Student: The target is the DRBM domain of ribonuclease 3 from Borreliella afzelii.

Target sequence: DYKSLLQEYVQKKYKISPNYKLDKEIGPDHDKVFCVELYVGEKFISNGKGKSKKEAEMRAAEVALKAMED

Starting minibinder: SDERSMQKILSMAVQVMGQGGSSGESDAQIVKDVHKSFKELVEEDPGVAALVEKIRSSGKYAPAIQKFIDKVTDEGAGLSVAEIKAFTRAVLA

Predicted starting complex, target first:
């Protein structure tokens, strides 16, 4: 679960938690795309899109974790 | 502000690297995409352009930030994914 992994990584390294904000929803009700922004502290880090808020958050977390780990 | 402009550079780098990594792109392709996205950001945002010039002329930014900015402006400089990641860590520190 990328959200859990990111929280663990960020909290351990920076002692803060990731925060997700819904940016917008696009498309018709039955085919809606959710766009989410990910923040670490006050810093905007990444965004993600998905068919649910949870999926969008997971994708934003995946992007951030992939960019930060190593 | 300089802080907001730095956040734009940070988020661009994170987004490009993370998407490339999730899609299985090679390091070379990720670096190319970072160069392209950085160029577009500088062209579209005067605040970012101004911060970039400030960093390049200043010795007061963390070495990883200085190195990234110097290399990302020059496609021939040999920017690496490791250096992009070091930049993101330095900005978040």
């Amino acid at each position: 679960d990328y959200k859990s992994l990111l929280q663990e990584y960020v909290q351990k390294k920076y002692k803060i938690s990731p925060n997700y904000k819904l940016d917008k929803e696009i498309g018709p009700d039955h085919d809606k795309v959710f766009c989410v922004e990910l923040y670490v502290g006050e810093k905007f880090i990444s965004n993600g899109k998905g068919k649910s808020k949870k999926e969008a958050e997971m994708r934003a977390a995946e992007v951030a974790l992939k960019a930060m780990e190593d | 502000s300089d802080e907001r402009s730095m956040q734009k550079i940070l988020s661009m780098a994170v987004q490009v690297m993370g998407q490339g990594g999730s899609s299985g792109e090679s390091d070379a392709q990720i670096v190319k995409d970072v160069h392209k996205s950085f160029k577009e950001l500088v062209e579209e945002d005067p605040g970012v352009a101004a911060l970039v010039e400030k960093i390049r002329s200043s010795g007061k930014y963390a070495p990883a930030i200085q190195k990234f900015i110097d290399k990302v402006t020059d496609e021939g400089a040999g920017l690496s994914v490791a250096e992009i990641k070091a930049f993101t860590r330095a900005v978040l520190a």

Tutor: Every structure and outcome here is a computed prediction, not a laboratory measurement.

Student: Binder Gln19, in helix 1, grazes target Val63. Does Q19S improve binding, or is it a liability?

Tutor: Neither; it's predicted to be neutral. Serine also just brushes Val63, so glutamine probably contributes little. The starting sequence remains the working design.

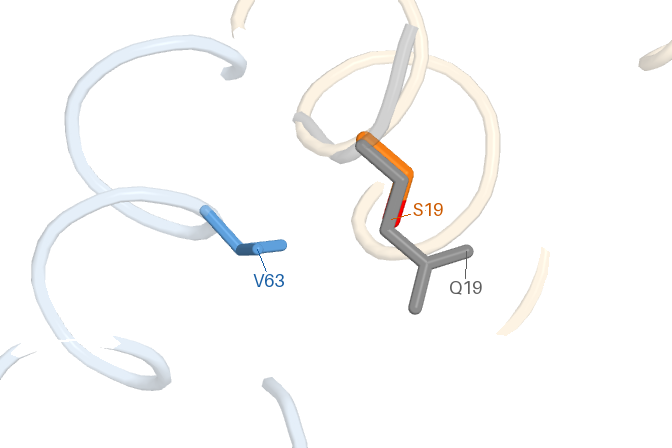
Q19S beside target Val63, with the old side chain gray, the new one orange and the target blue. These views use one predicted model apiece and draw its polar contacts as dashes; some don't hold up in repeat predictions, and the text doesn't count them.

Student: In binder helix 5, Lys85 hydrogen-bonds to the target's Glu69 backbone, and Leu92 rests against target Tyr14, Lys43 and Ile45. Following K85I/L92Y, how does the mutant compare with the working design?

Tutor: It's predicted to bind worse and is dropped. Its placement is uncertain. Losing the hydrogen bond or crowding in a tyrosine could each be responsible.

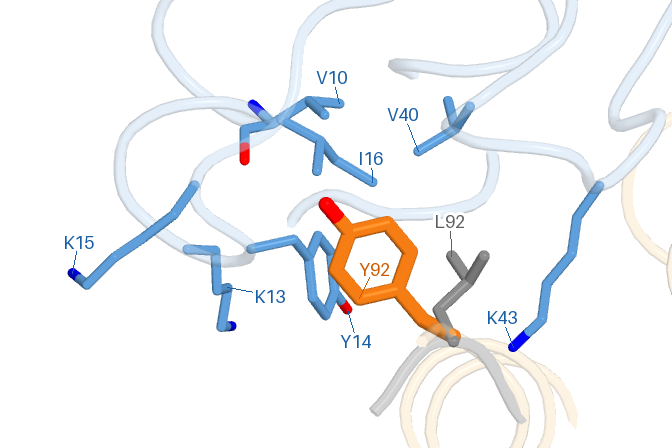
L92Y overlaid on the earlier pose, near target Tyr14, Val40 and Lys43.

Student: Does K85L alone, replacing that partner of target Glu69, reduce binding?

Tutor: Yes, predicted binding falls, so Lys85 stays. No reliable arrangement emerges, but leucine cannot donate a side-chain hydrogen bond, which suggests the lysine's polar tip matters.

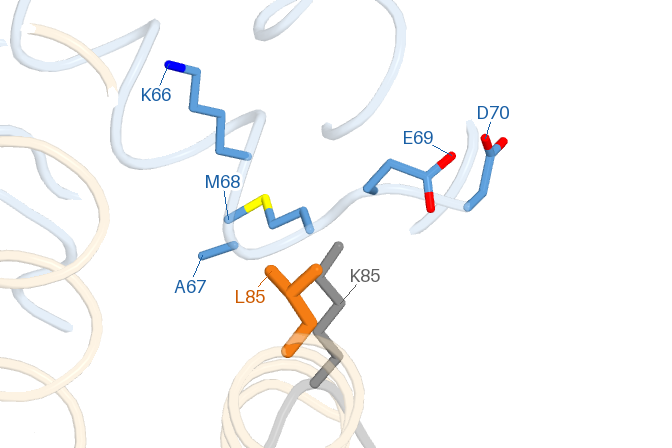
K85L beside target residues Lys66 through Asp70.

Student: Binder Gln7, in helix 1, lies against target Lys43. Would you expect Q7K to destabilise the complex?

Tutor: Yes, the complex is predicted to be less stable, and Gln7 stays. The mutant cannot be placed with confidence; repulsion between the two lysines is a plausible cause.

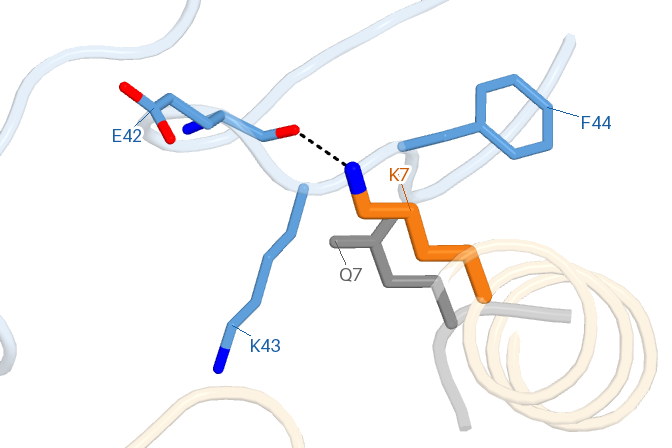
Q7K near target Glu42, Lys43 and Phe44.

Student: Binder Gln19 skims target Val63, while binder Val91 hydrogen-bonds through its backbone to target Lys43. Does Q19H/V91I render the binder less effective?

Tutor: No, it's modelled as about equally effective, and neither substitution is kept. His19 finds no consistent partner, while Ile91 leans on Lys43. These may be minor exchanges at the interface's edge.

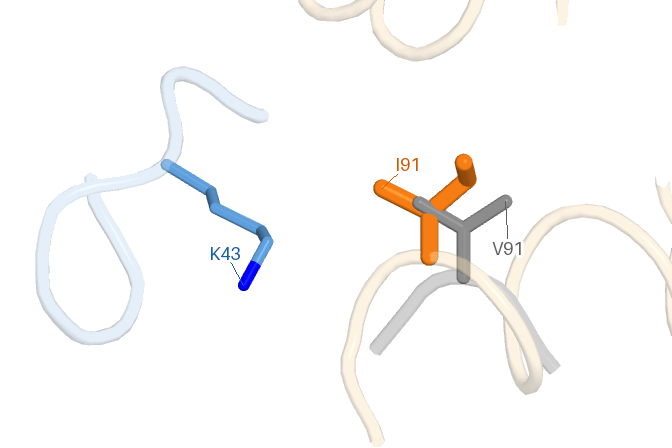
V91I beside target Lys43.

Student: In helix 1, binder Ser22 hydrogen-bonds to target Glu62, and Gln19 still grazes target Val63. If we introduced Q19E/S22I, should we expect improvement?

Tutor: Yes, a large improvement is expected, and this becomes the working design. Glu19 hardly reaches Val63, but Ile22 nestles against target Glu62, Val63 and Lys66. Even charged residues have carbon-rich stems that a hydrophobic side chain can cover. That may explain the gain, although neither substitution is tested alone.

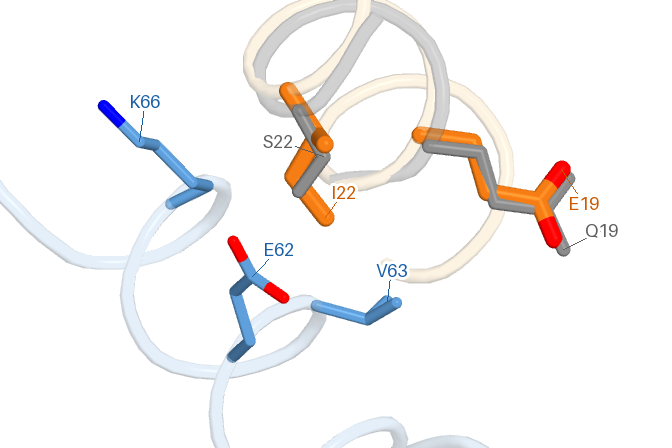
Q19E/S22I with target Glu62, Val63 and Lys66.

Student: Binder Leu10, in helix 1, now contacts target Lys43 and Ile45. Does L10V improve binding, or is it a liability?

Tutor: It's a predicted liability, so Leu10 stays. Valine scarcely reaches Ile45 and seems too short to meet this target strand, even though binder Val91 regains its backbone bond to Lys43.

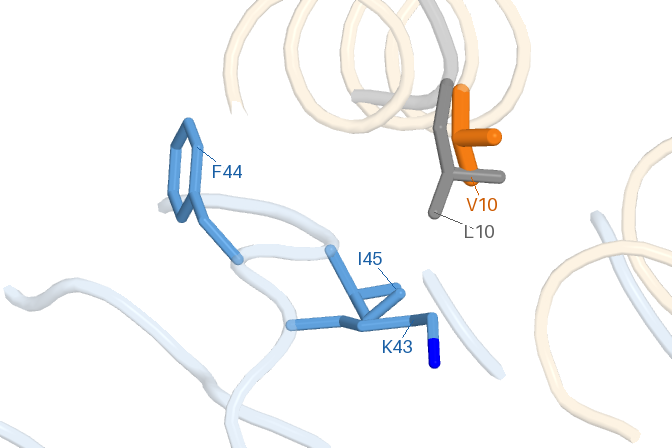
L10V facing target Lys43, Phe44 and Ile45.

Student: Binder Glu19 has only a glancing contact with target Val63. How does E19P compare with the working design?

Tutor: It's predicted to bind far worse and is discarded. No dependable pose appears. Proline lacks the backbone hydrogen a helix needs, so it probably distorts helix 1, even from a position with little target contact.

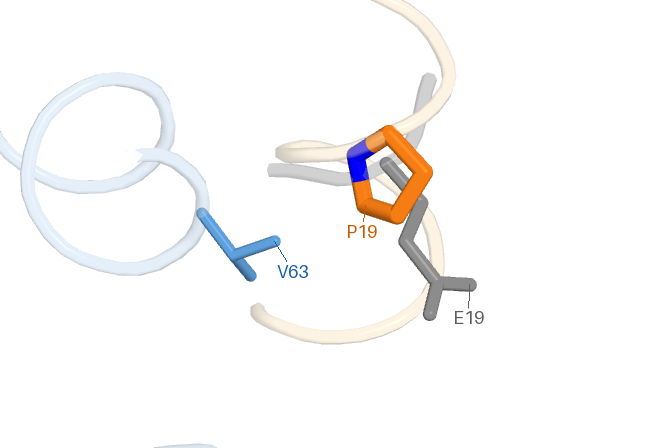
E19P beside target Val63.

Student: Does L10N, replacing the binder leucine against target Lys43 and Ile45, reduce binding?

Tutor: Yes, modelled binding drops, and leucine stays. Asn10 only brushes target Phe44 and Ile45, and binder Ser11, Gln15 and Val91 lose packing. New backbone bonds from the binder's tail to Lys43 apparently cannot replace a well-fitting hydrophobic side chain.

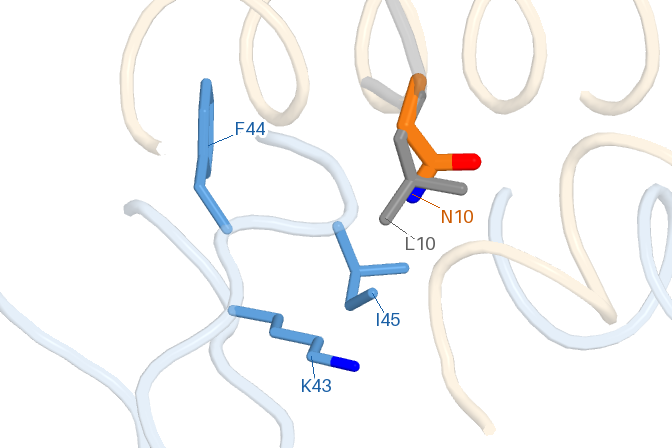
L10N facing target Lys43, Phe44 and Ile45.

Student: Binder Leu10 and Leu92 both touch target Lys43 and Ile45, with Leu92 also reaching target Tyr14. Would you expect L10S/L92P to destabilise the complex?

Tutor: Yes, severe destabilisation is predicted, so both leucines stay. The replacements merely graze Lys43. Uncovering Ile45 is probably costly, and proline may also disturb the end of helix 5, but the effects can't be separated.

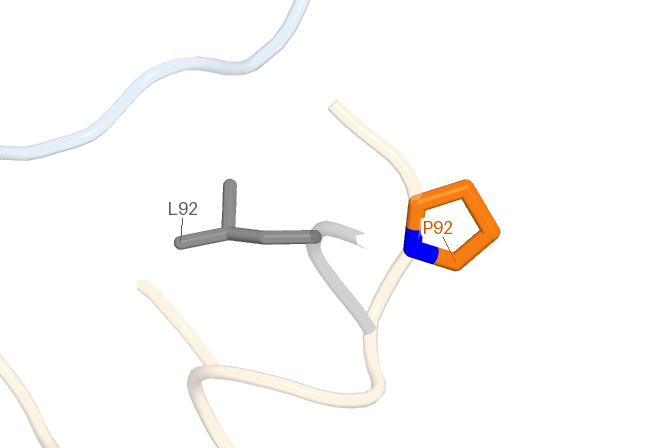
L92P, with the earlier binder superimposed on the mutant's pose.

Student: Binder Ser11 sits against target Phe44 and Ile45, and binder Ile22 against target Glu62, Val63 and Lys66. Does S11V/I22Q make the binder less effective?

Tutor: Yes, far less effective in the prediction, and the pair is dropped. Val11 keeps serine's partners. Gln22 touches and hydrogen-bonds to Glu62 but gives up Val63 and Lys66, while binder Leu10 loses its packing. New hydrogen bonds seem poor compensation, though either substitution could be responsible.

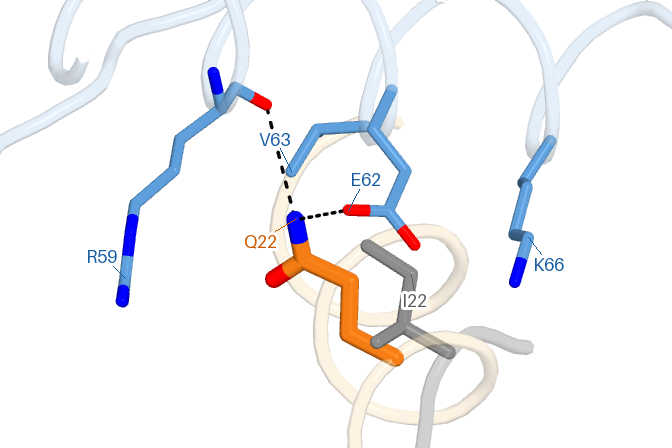
I22Q among target Arg59, Glu62, Val63 and Lys66.

Student: In helix 1, binder Gln7 touches target Lys43, and binder Gly21 hardly meets target Lys66. Should we expect Q7E/G21L to improve the binder?

Tutor: Yes, improvement is expected, and both join the working design. Glu7 contacts target Lys43 and Phe44 and hydrogen-bonds to the latter's backbone, while Leu21 lies along Lys66. Complementary charge and added packing could both help; their shares are unknown.

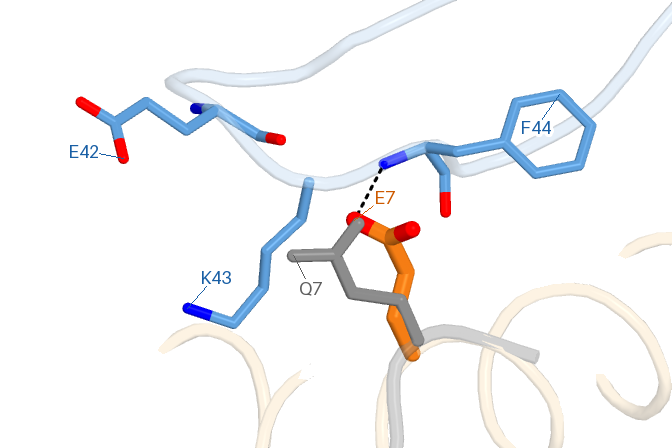
Q7E near target Glu42, Lys43 and Phe44.

Student: Binder Met17, in helix 1, rests on target Ala67. Does M17V improve binding, or is it a liability?

Tutor: It improves predicted binding and is carried forward. Val17 still meets Ala67, binder Val14 gains target Val63 and Ala64, and binder Thr88 hydrogen-bonds to the Ala67 backbone, though binder Ile22 loses target Lys66. The smaller side chain may let the helices settle closer.

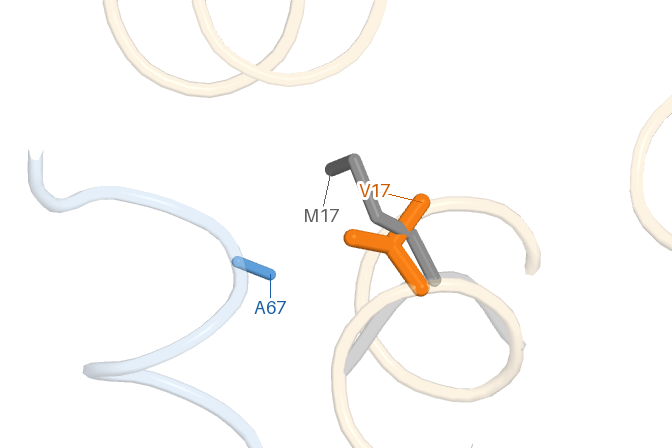
M17V beside target Ala67.

Student: Binder Thr88, in helix 5, now has that bond to target Ala67. Following T88V, how does binding compare?

Tutor: It's predicted to be comparable, and Thr88 stays. Valine, similar in shape but lacking the hydroxyl, only skims target Ala67 and Met68. The hydrogen bond therefore looks dispensable.

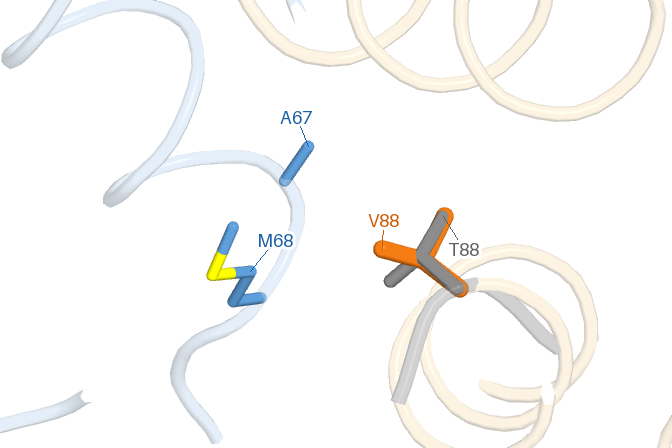
T88V near target Ala67 and Met68.

Student: Binder Val14 sits among target Ile45, Val63, Ala64 and Ala67, while binder Ile22 meets target Arg59, Glu62 and Val63. Does V14K/I22K reduce binding?

Tutor: Yes, predicted binding falls sharply, and neither is kept. There is no trustworthy pose to inspect. Lys14 would presumably push a charge into a hydrophobic patch, and Lys22 might repel Arg59.

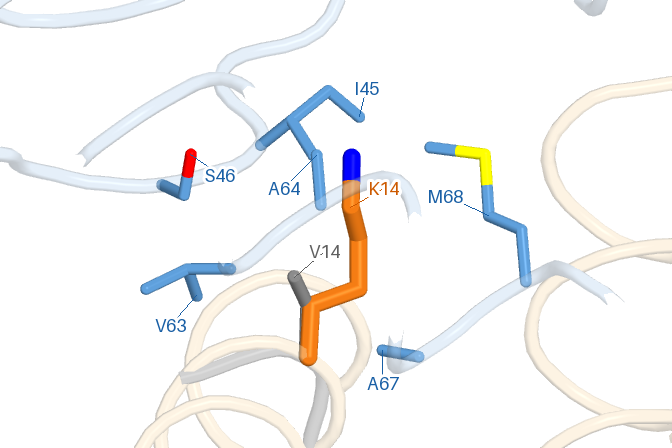
V14K overlaid on the earlier pose, near target Ile45, Val63, Ala64 and Ala67.

Student: Binder Lys85 touches target Ala67 and bonds to the backbones of target Lys66 and Glu69; binder Val91 rests on target Lys43. Would you expect K85H/V91Q to destabilise the complex?

Tutor: Yes, it's predicted to be much less stable, so the working design stands. His85 bonds to the Ala67 and Glu69 backbones, but Gln91 scarcely reaches Lys43, and binder Val14 loses target Val63 and Ala64. Looser packing may be the cause, arising from either substitution.

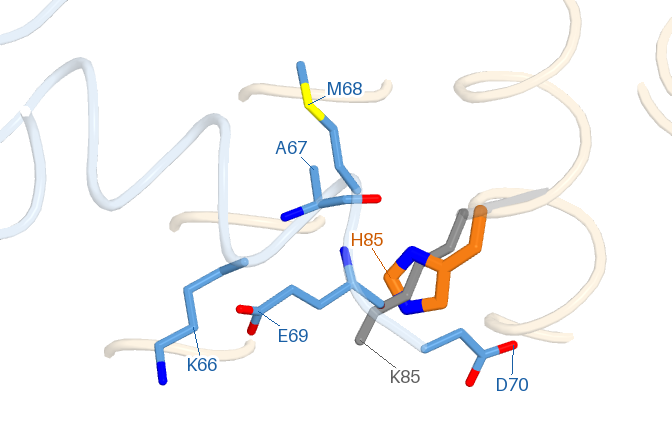
K85H beside target residues Lys66 through Asp70.

Student: Binder Glu7 contacts target Lys43 and Phe44, bonding to the latter's backbone, and binder Leu21 covers target Lys66. Does E7T/L21E render the binder less effective?

Tutor: No, it's computed to be about as effective, and isn't adopted. Thr7 retains packing against Phe44, and Glu21 against Lys66. Both positions may be tolerant, or an attraction gained at 21 may offset one lost at 7.

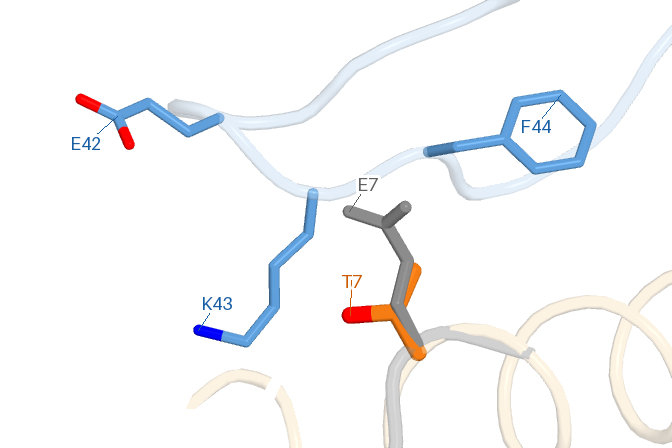
E7T near target Glu42, Lys43 and Phe44.

Student: Binder Glu19 now forms a salt bridge with target Arg59 and lies against target Val63. If we introduced E19V, should we expect improvement?

Tutor: No, expect a decline, so Glu19 stays. Valine only grazes Val63, and binder Ile22 trades target Arg59 for Lys66. Losing the salt bridge probably matters in this setting.

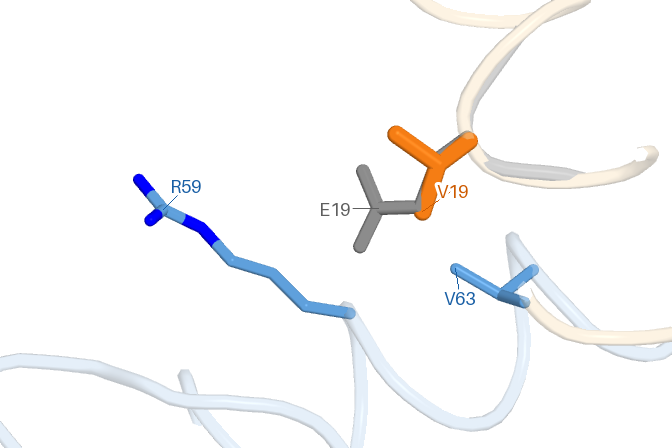
E19V with target Arg59 and Val63.

Student: Which design ranks best overall?

Tutor: The one carrying Q7E/M17V/Q19E/G21L/S22I, predicted to bind far better than the start, with a confidently modelled interface.

Its sequence: SDERSMEKILSMAVQVVGEGLISGESDAQIVKDVHKSFKELVEEDPGVAALVEKIRSSGKYAPAIQKFIDKVTDEGAGLSVAEIKAFTRAVLA

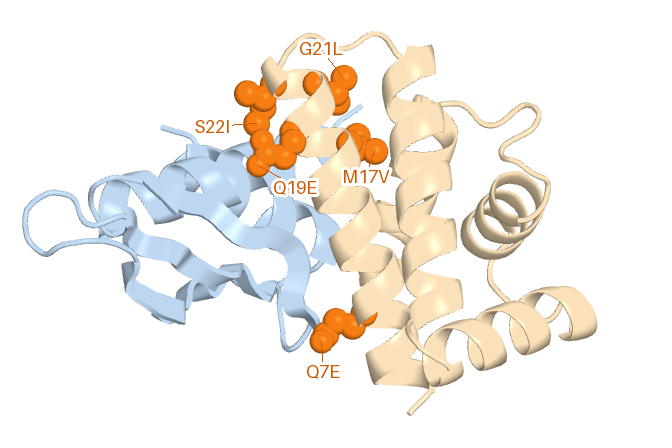
The whole complex, with the target pale blue, the binder pale orange and side chains that differ from the start as orange spheres.

Student: What does this target want from a binder?

Tutor: The predictions favor hydrophobic coverage of the target's strand at Ile45 and its helix around Val63 and Ala67. On the binder, that means leucine at 10, compact valine at 17 and, judging from paired substitutions, Val14, Ile22 and Leu92. Around these, they favor binder Lys85 reaching the target's backbone and Glu19 facing target Arg59. Binder positions 21 and 88 appear more forgiving.

They disfavor lysine at binder position 7, shorter or polar residues at 10, leucine at 85, proline within helix 1 and, probably, charges in the hydrophobic patch. Extra hydrogen bonds do not appear to make up for lost packing.